The binder covered a mixed surface of helices and loops on SsuB, the aliphatic sulfonates import ATP-binding protein from Peptoniphilus. Aromatic and aliphatic side chains lay there beside acidic and basic ones, along with backbone groups available for hydrogen bonding. The binder itself was a 64-residue minibinder with two helices.

Target sequence: MIVSLKNIYKSFKNKKVFENFSLEIGENEKVAIIGKTGVGKTTLINLILKNIEADKGQVFVTDKISVVFQENRLLEDFTAYENLNIICPMTKEKCEEYLSLMKLDGNADTLVKNLSGGMKRRLALLRALIYPCQLLILDEAVREIDDETRKVILDSIKLFLDKKTLIYISHDYDDIKKLGIERVINLDEKI

Starting binder: GKEERQLLEELLDALMDLANAFRSSENALKAAGADERDVEMARQGRLATIRMIQDTTAKIHVHN

In silico complex, binder last:
Amino acid sequence: MIVSLKNIYKSFKNKKVFENFSLEIGENEKVAIIGKTGVGKTTLINLILKNIEADKGQVFVTDKISVVFQENRLLEDFTAYENLNIICPMTKEKCEEYLSLMKLDGNADTLVKNLSGGMKRRLALLRALIYPCQLLILDEAVREIDDETRKVILDSIKLFLDKKTLIYISHDYDDIKKLGIERVINLDEKI
Amino acid sequence: GKEERQLLEELLDALMDLANAFRSSENALKAAGADERDVEMARQGRLATIRMIQDTTAKIHVHN
Repeated sequence: MIVSLKNIYKSFKNKKVFENFSLEIGENEKVAIIGKTGVGKTTLINLILKNIEADKGQVFVTDKISVVFQENRLLEDFTAYENLNIICPMTKEKCEEYLSLMKLDGNADTLVKNLSGGMKRRLALLRALIYPCQLLILDEAVREIDDETRKVILDSIKLFLDKKTLIYISHDYDDIKKLGIERVINLDEKI
Repeated sequence: GKEERQLLEELLDALMDLANAFRSSENALKAAGADERDVEMARQGRLATIRMIQDTTAKIHVHN
């Protein structure tokens, strides 16, 4: 069992987010989480990451997690290579292979602060993909990427999913289909 | 629990800011032609901070 939320209750001030909510995700499962803005997607991620506590219920999560949020921090005065090598040691040659998967080839020695915003997001995504983990959480990881680049990025993500559990948070059903995710949890229908 | 992971993530953010600061100082000192000893101090700060980033990242992924 990678994630187990049992009978979860969670409220903030005057807003109930979860009432008797349960979710179990096993090894190597690929699961998509969908729902309207404000329905509880961020609260769910924070419960899984243990950034917040449930008011009631039980939470179990593996400690081997890699996460991509919409707002990822990078070492801006370091090169793309240095950002990856710090968390997963590699040769420059291997780094360029990884960078090409995100359409970042040729940028190993480029300072991150000199990358475009879109390039930074793809570098942050790559960093999370190469990090050893049992559970990968991708939160709007390909949002606001053009269709052509998005297709390449989604194909690249699939290469890292073998033997990993995936939680993919997105509003885009085309992404979910492209990734081959069959289990979809709609939080608009949570009880 | 909750506070431990969140504190580790906050520490990691601070360490990343510190690593950037040491790299920036190292580069500025080199560009200014500063004494090699001052450059080396900035370099040592960067390397120590990198080791702390690596250690903190590992703790986030091992401890719940």

In the starting model, the binder's first helix followed the target loop from R73 to F78, while its second helix crossed target F78, I86 and Y131. The binder's N-terminal end lay near target L49 and N51.

All structures and outcomes here came from computation, not from measurement. Each mutant was compared with the parent sequence, meaning the best design up to that point, and every substitution refers to a binder position.

## Mutant 1: I53M

In the second helix, I53 only grazed target L75 and I86. Replacing it with methionine was predicted to impair binding severely. The mutant could not be placed reliably on the target, so its contacts offered no explanation. One possibility is that this position needs a compact, beta-branched side chain, which the long, flexible methionine is not. The parent sequence kept I53.

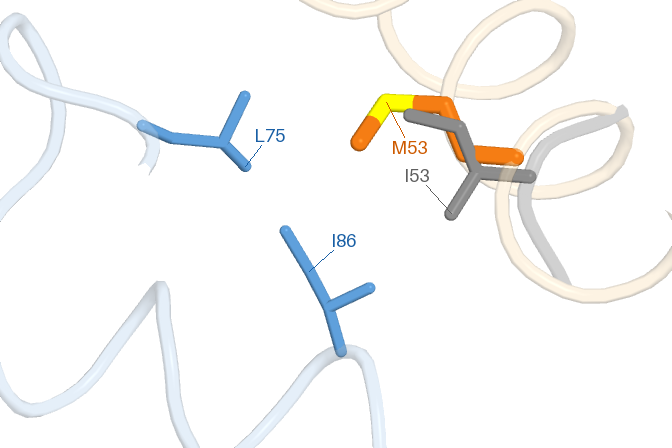
I53M near target L75 and I86, with the old side chain in gray, the new one in orange and target residues in blue. Only one of the repeated predictions is pictured each time, with dashes for its possible hydrogen bonds; the text follows the consensus of the predictions, so the two can differ.

## Mutant 2: N64Q

The C-terminal residue N64, in marginal contact with target D63, was lengthened to glutamine. Predicted binding was essentially unchanged. Q64 touched D63 just as lightly, suggesting that a longer reach added little at the tip of the chain, and N64 stayed.

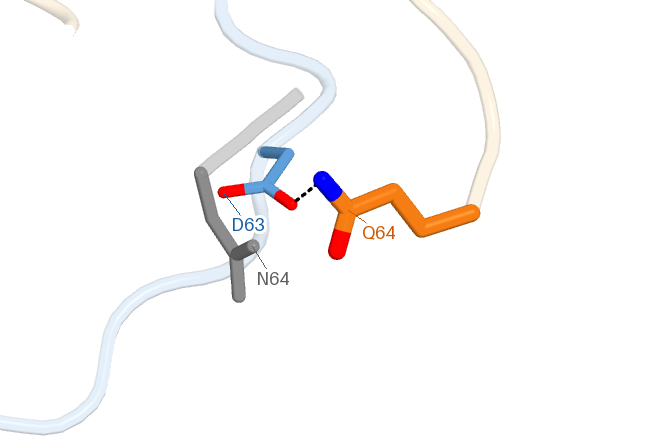
N64Q beside target D63, with the old binder overlaid on the new pose.

## Mutant 3: V62G

V62G removed a side chain in the C-terminal loop that made only glancing contact with target D63. The mutant was predicted to bind much more tightly. G62 formed a backbone-to-backbone hydrogen bond with D63, while binder H63 settled against target Y131 and P132 and hydrogen-bonded to the P132 backbone. Glycine allows backbone angles that valine disfavors, which probably let the tail lie along the target. The mutant became the parent sequence.

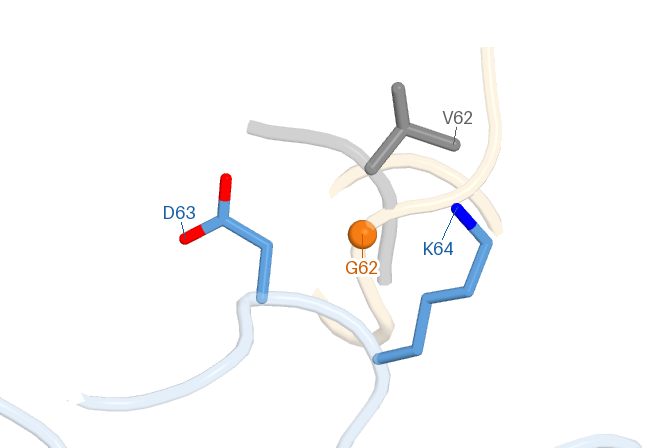
V62G with target D63 and K64.

## Mutant 4: I60H

Histidine replaced I60, a second-helix residue that brushed target D63. This was computed to be strongly unfavorable, and I60 was retained. H60 had no persistent contact with the target, but losing so faint an interaction hardly explains the result. Isoleucine may instead support the binder's own fold, a job for which a polar ring would be poorly suited.

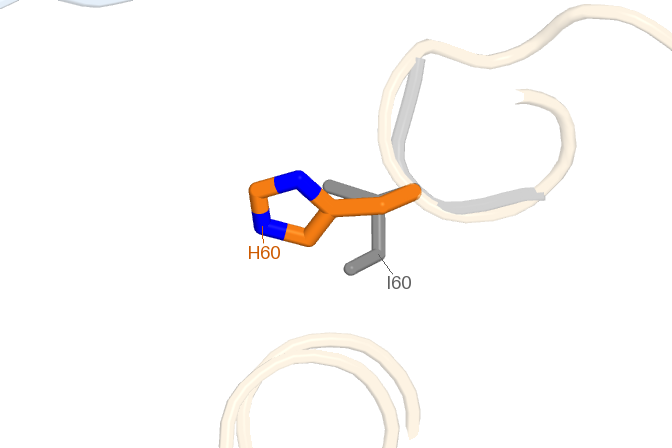
I60H, with no target residue close enough to be drawn.

## Mutant 5: K2R

Near the N-terminus, K2 rested against target N51 and was exchanged for arginine. The substitution was computed to be neutral and was not carried forward. R2 found no lasting partner on the target, which suggests that the lysine's contact had contributed little.

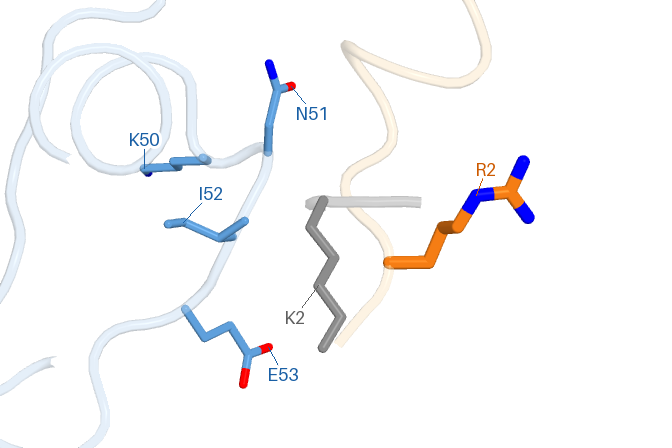
K2R near target K50, N51, I52 and E53.

## Mutant 6: T57I

T57, lying against target Y131 from the second helix, was changed to the larger, nonpolar isoleucine. The result was a poorer predicted binder. I57 reached target I87 as well as Y131, and binder H61 gained a hydrogen bond to the backbone of target I65, but binder H63 lost its packing against target P132. The added bulk may have shifted the tail out of a better arrangement. T57 remained.

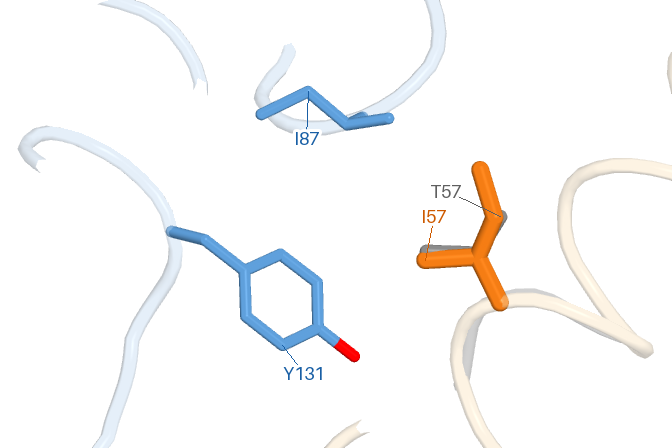
T57I with target I87 and Y131.

## Mutant 7: S24R

In the first helix, S24 scarcely reached target D77. Substituting arginine was predicted to strengthen binding. R24 lay against D77 and formed a salt bridge with it, so the likely benefit was a positive charge on a side chain long enough to meet the carboxylate. S24R joined V62G in the parent sequence.

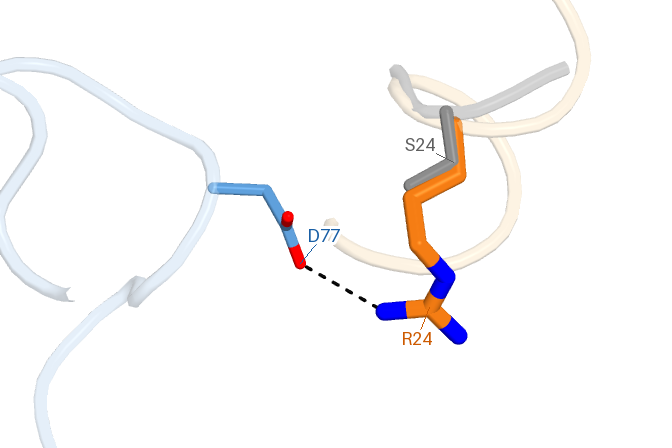
S24R beside target D77.

## Mutant 8: A58I

A58I enlarged a second-helix residue that lightly touched target Y131. It was predicted to weaken binding, so alanine stayed. I58 engaged Y131 no more closely, although binder T57 gained contact with target I87 and binder H61 made a backbone-to-backbone hydrogen bond with target I65. These gains do not explain the loss, but isoleucine's lower helix propensity may have contributed.

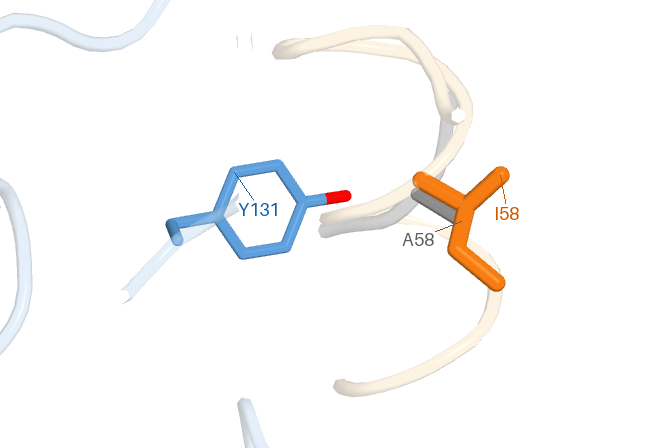
A58I next to target Y131.

## Mutant 9: R46K

Lysine took the place of R46, which leaned on target F78 from the second helix. The mutant was predicted to bind about as well as the parent sequence. K46 still met F78, and binder R23 added a hydrogen bond to the backbone of target D77. Either long, basic side chain seemed able to cover the ring, and R46 was kept.

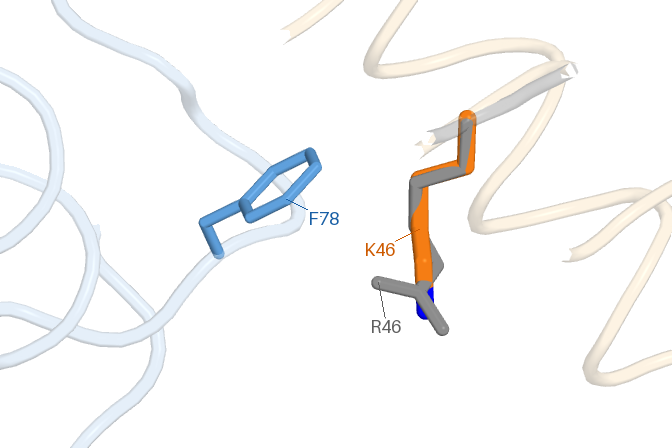
R46K beside target F78.

## Mutant 10: E3S

E3, in the N-terminal loop, had no consistent contact with the target and was shortened to serine. This was predicted to improve binding. S3 sat against target N51 and hydrogen-bonded to it, while at the other end of the binder the G62 backbone gained a hydrogen bond to target K64. A short hydroxyl side chain probably fitted beside the asparagine amide better than a long acidic one. The parent sequence now carried E3S, S24R and V62G.

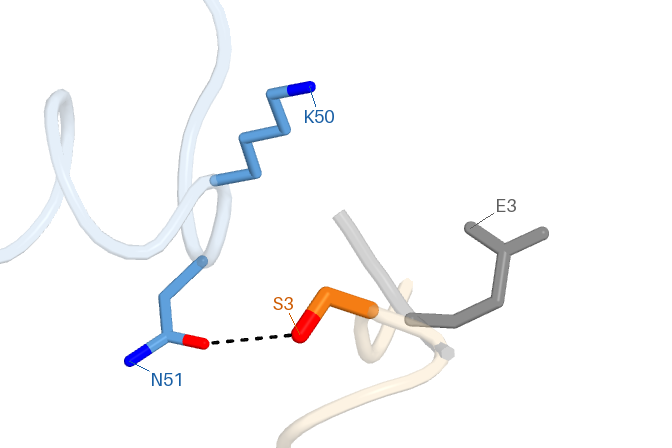
E3S with target K50 and N51.

## Mutant 11: I53V

I53V trimmed a carbon from the second-helix isoleucine that skimmed target L75 and I86. Predicted binding hardly moved, and I53 stayed. V53 kept only a faint contact with I86. Since valine was tolerated and methionine was not, a compact, branched shape probably mattered more here than touching L75.

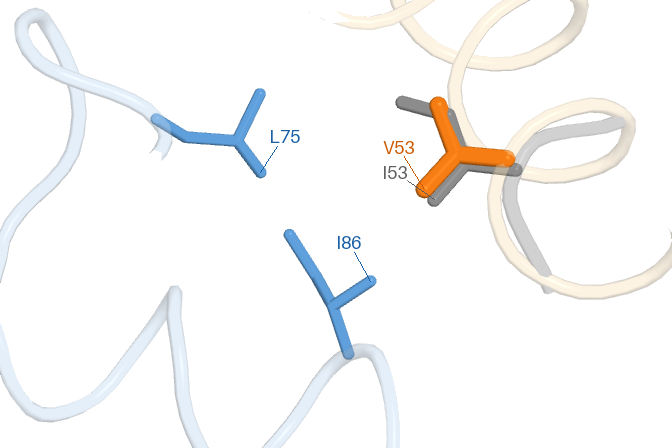
I53V near target L75 and I86.

## Mutant 12: H61F

At the end of the second helix, H61 nestled against target S66 and Y131. With phenylalanine there, the mutant was predicted to bind more weakly. F61 preserved those contacts and added target I65, but the hydrogen bond between the binder's G62 backbone and target K64 disappeared. The larger ring may have displaced the neighboring tail. Histidine was retained.

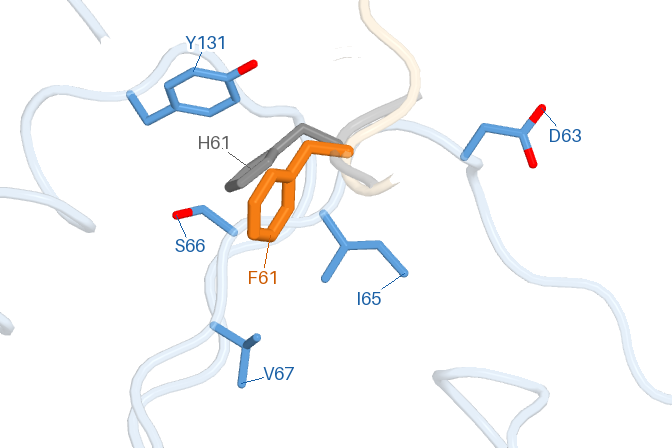
H61F among target D63, I65, S66, V67 and Y131.

## Mutant 13: Q6E

Q6E placed a negative charge on a first-helix residue in contact with target N51. It made no appreciable difference to predicted binding and was not adopted. E6 also rested on N51, consistent with a contact that depended more on side-chain shape than on charge.

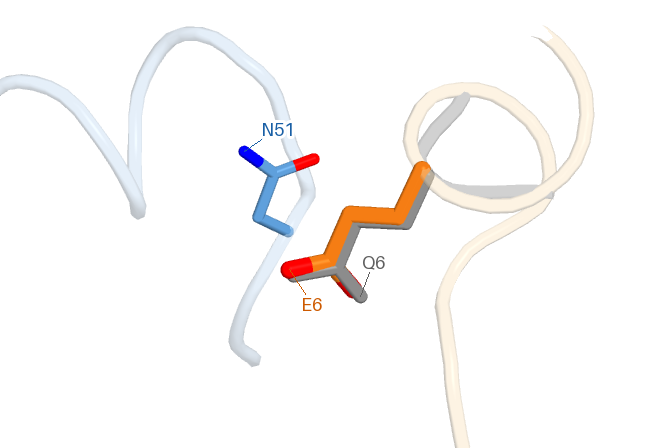
Q6E beside target N51.

## Mutant 14: Q54M

Q54, in the second helix, both lay against target I86 and hydrogen-bonded to its backbone. A change to methionine was computed to be unfavorable. M54 maintained the packing but, lacking an amide to act as donor, lost the hydrogen bond. That loss was the likely cost, and the parent sequence kept glutamine.

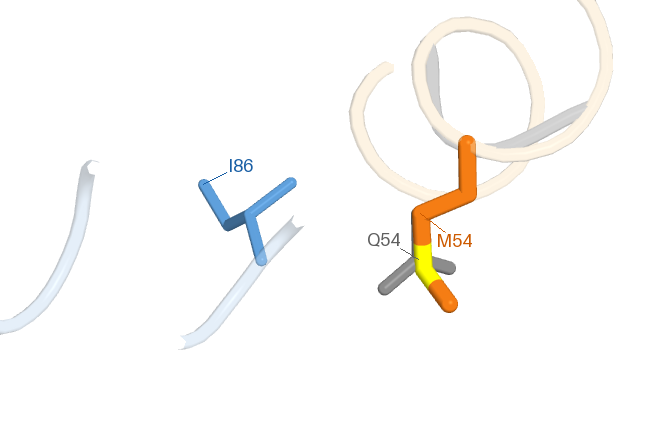
Q54M with target I86.

## Mutant 15: R5K

Early in the first helix, R5 pressed against target L49 and was replaced by lysine. The substitution was predicted to impair binding. K5 only brushed target L49 and I65, although binder H61 gained contact with I65. Because the charge was conserved, arginine's reach and broad guanidinium group probably made the difference. R5 stayed.

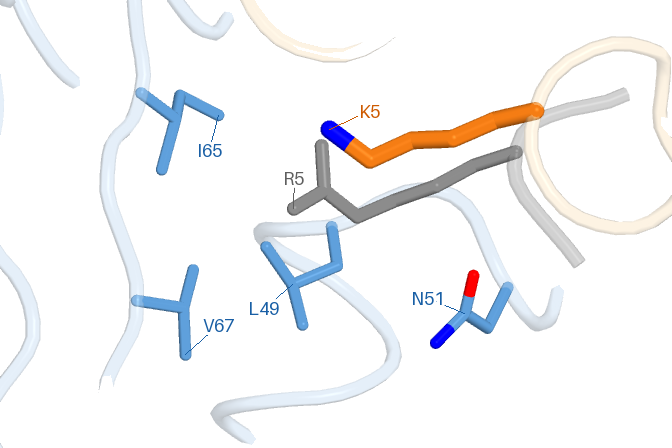
R5K near target L49, N51, I65 and V67.

## Mutant 16: I50Y

Tyrosine replaced I50, which sat in the second helix against the hydrophobic side chains of target F78 and I86. This mutant was a far poorer predicted binder and was set aside. Y50 kept those partners and hydrogen-bonded to the backbones of target E82 and I86, while binder I53 made fuller contact with I86. The contacts alone do not account for the drop, but fitting a large, polar-tipped ring into this space may have strained the interface.

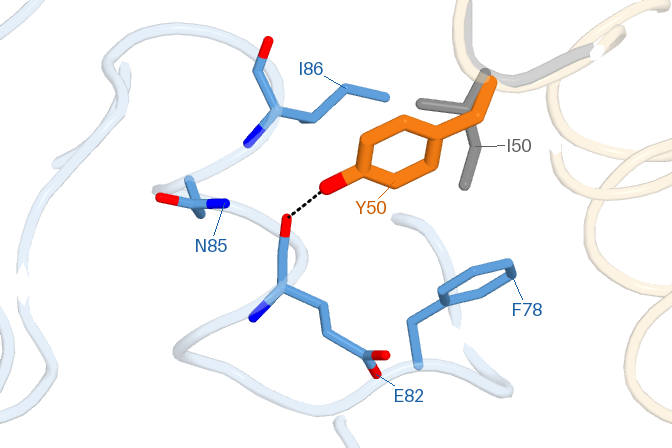
I50Y among target F78, E82, N85 and I86.

## Mutant 17: H63W

In the tail, H63 contacted target K64, Y131 and P132 and hydrogen-bonded to the P132 backbone. Tryptophan in its place left predicted binding about the same. W63 reproduced all of these interactions, plausibly because it also offers a flat ring with an NH donor. The parent sequence retained H63.

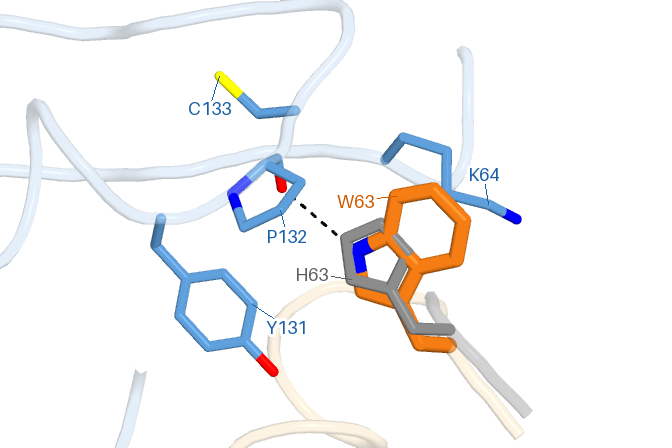
H63W with target K64, Y131, P132 and C133.

## Mutant 18: H61Y

H61, resting on target S66 and Y131, was changed to tyrosine. This was predicted to weaken binding, and histidine stayed. Like phenylalanine, Y61 added contact with target I65 while binder G62 lost its backbone hydrogen bond to target K64. The shared pattern suggests that a six-membered ring disturbed the tail, with or without a hydroxyl.

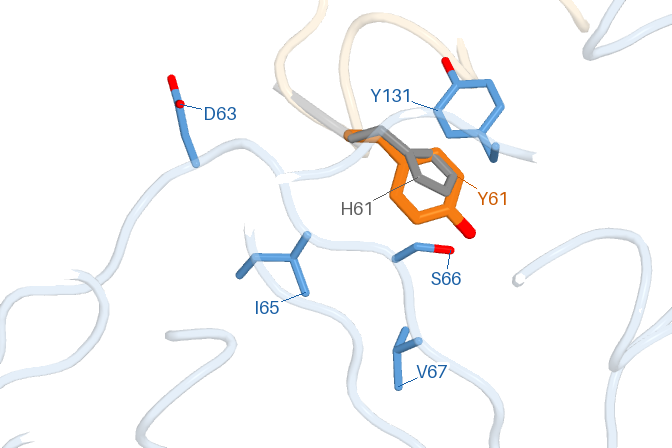
H61Y among target D63, I65, S66, V67 and Y131.

## What the predictions favored

The best design combined E3S, S24R and V62G. It was predicted to bind much more tightly than the starting binder, and its interface was modelled with confidence.

Final binder: GKSERQLLEELLDALMDLANAFRRSENALKAAGADERDVEMARQGRLATIRMIQDTTAKIHGHN

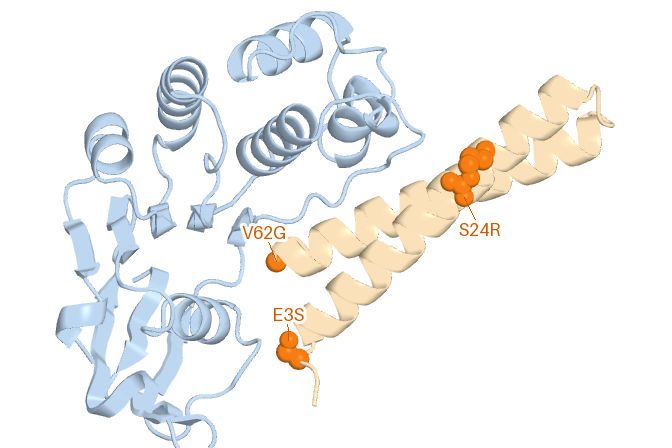
The whole final complex, with the target in pale blue, the binder in pale orange and side chains that differ from the start as orange spheres.

Along the binder's second helix, the predictions favored isoleucine at 50 against target F78 and I86, a beta-branched residue at 53, and an amide at 54 to bond with the I86 backbone. Near target Y131, they preferred the binder's small T57 and A58 and its H61. Isoleucine was favored over histidine at 60, while either arginine or lysine served at 46.

Toward the binder's N-terminus, they favored serine at 3 for target N51, arginine at 5 for target L49, and arginine at 24 for target D77. Binder D13 and R23 formed salt bridges with target R73 and E82, respectively, and binder M16, A19 and N20 covered the target loop from R73 to F78, although none of these was varied. In the tail, the preference was for glycine at 62, bonding through its backbone to target D63 and K64, followed by a ring with an NH donor for target P132.

The predictions argued against extra bulk at binder positions 50, 57, 58 and 61, methionine at 53 or 54, and lysine at 5. Larger side chains often added contacts yet weakened predicted binding, whereas each favorable substitution brought a new hydrogen bond or salt bridge to a target loop.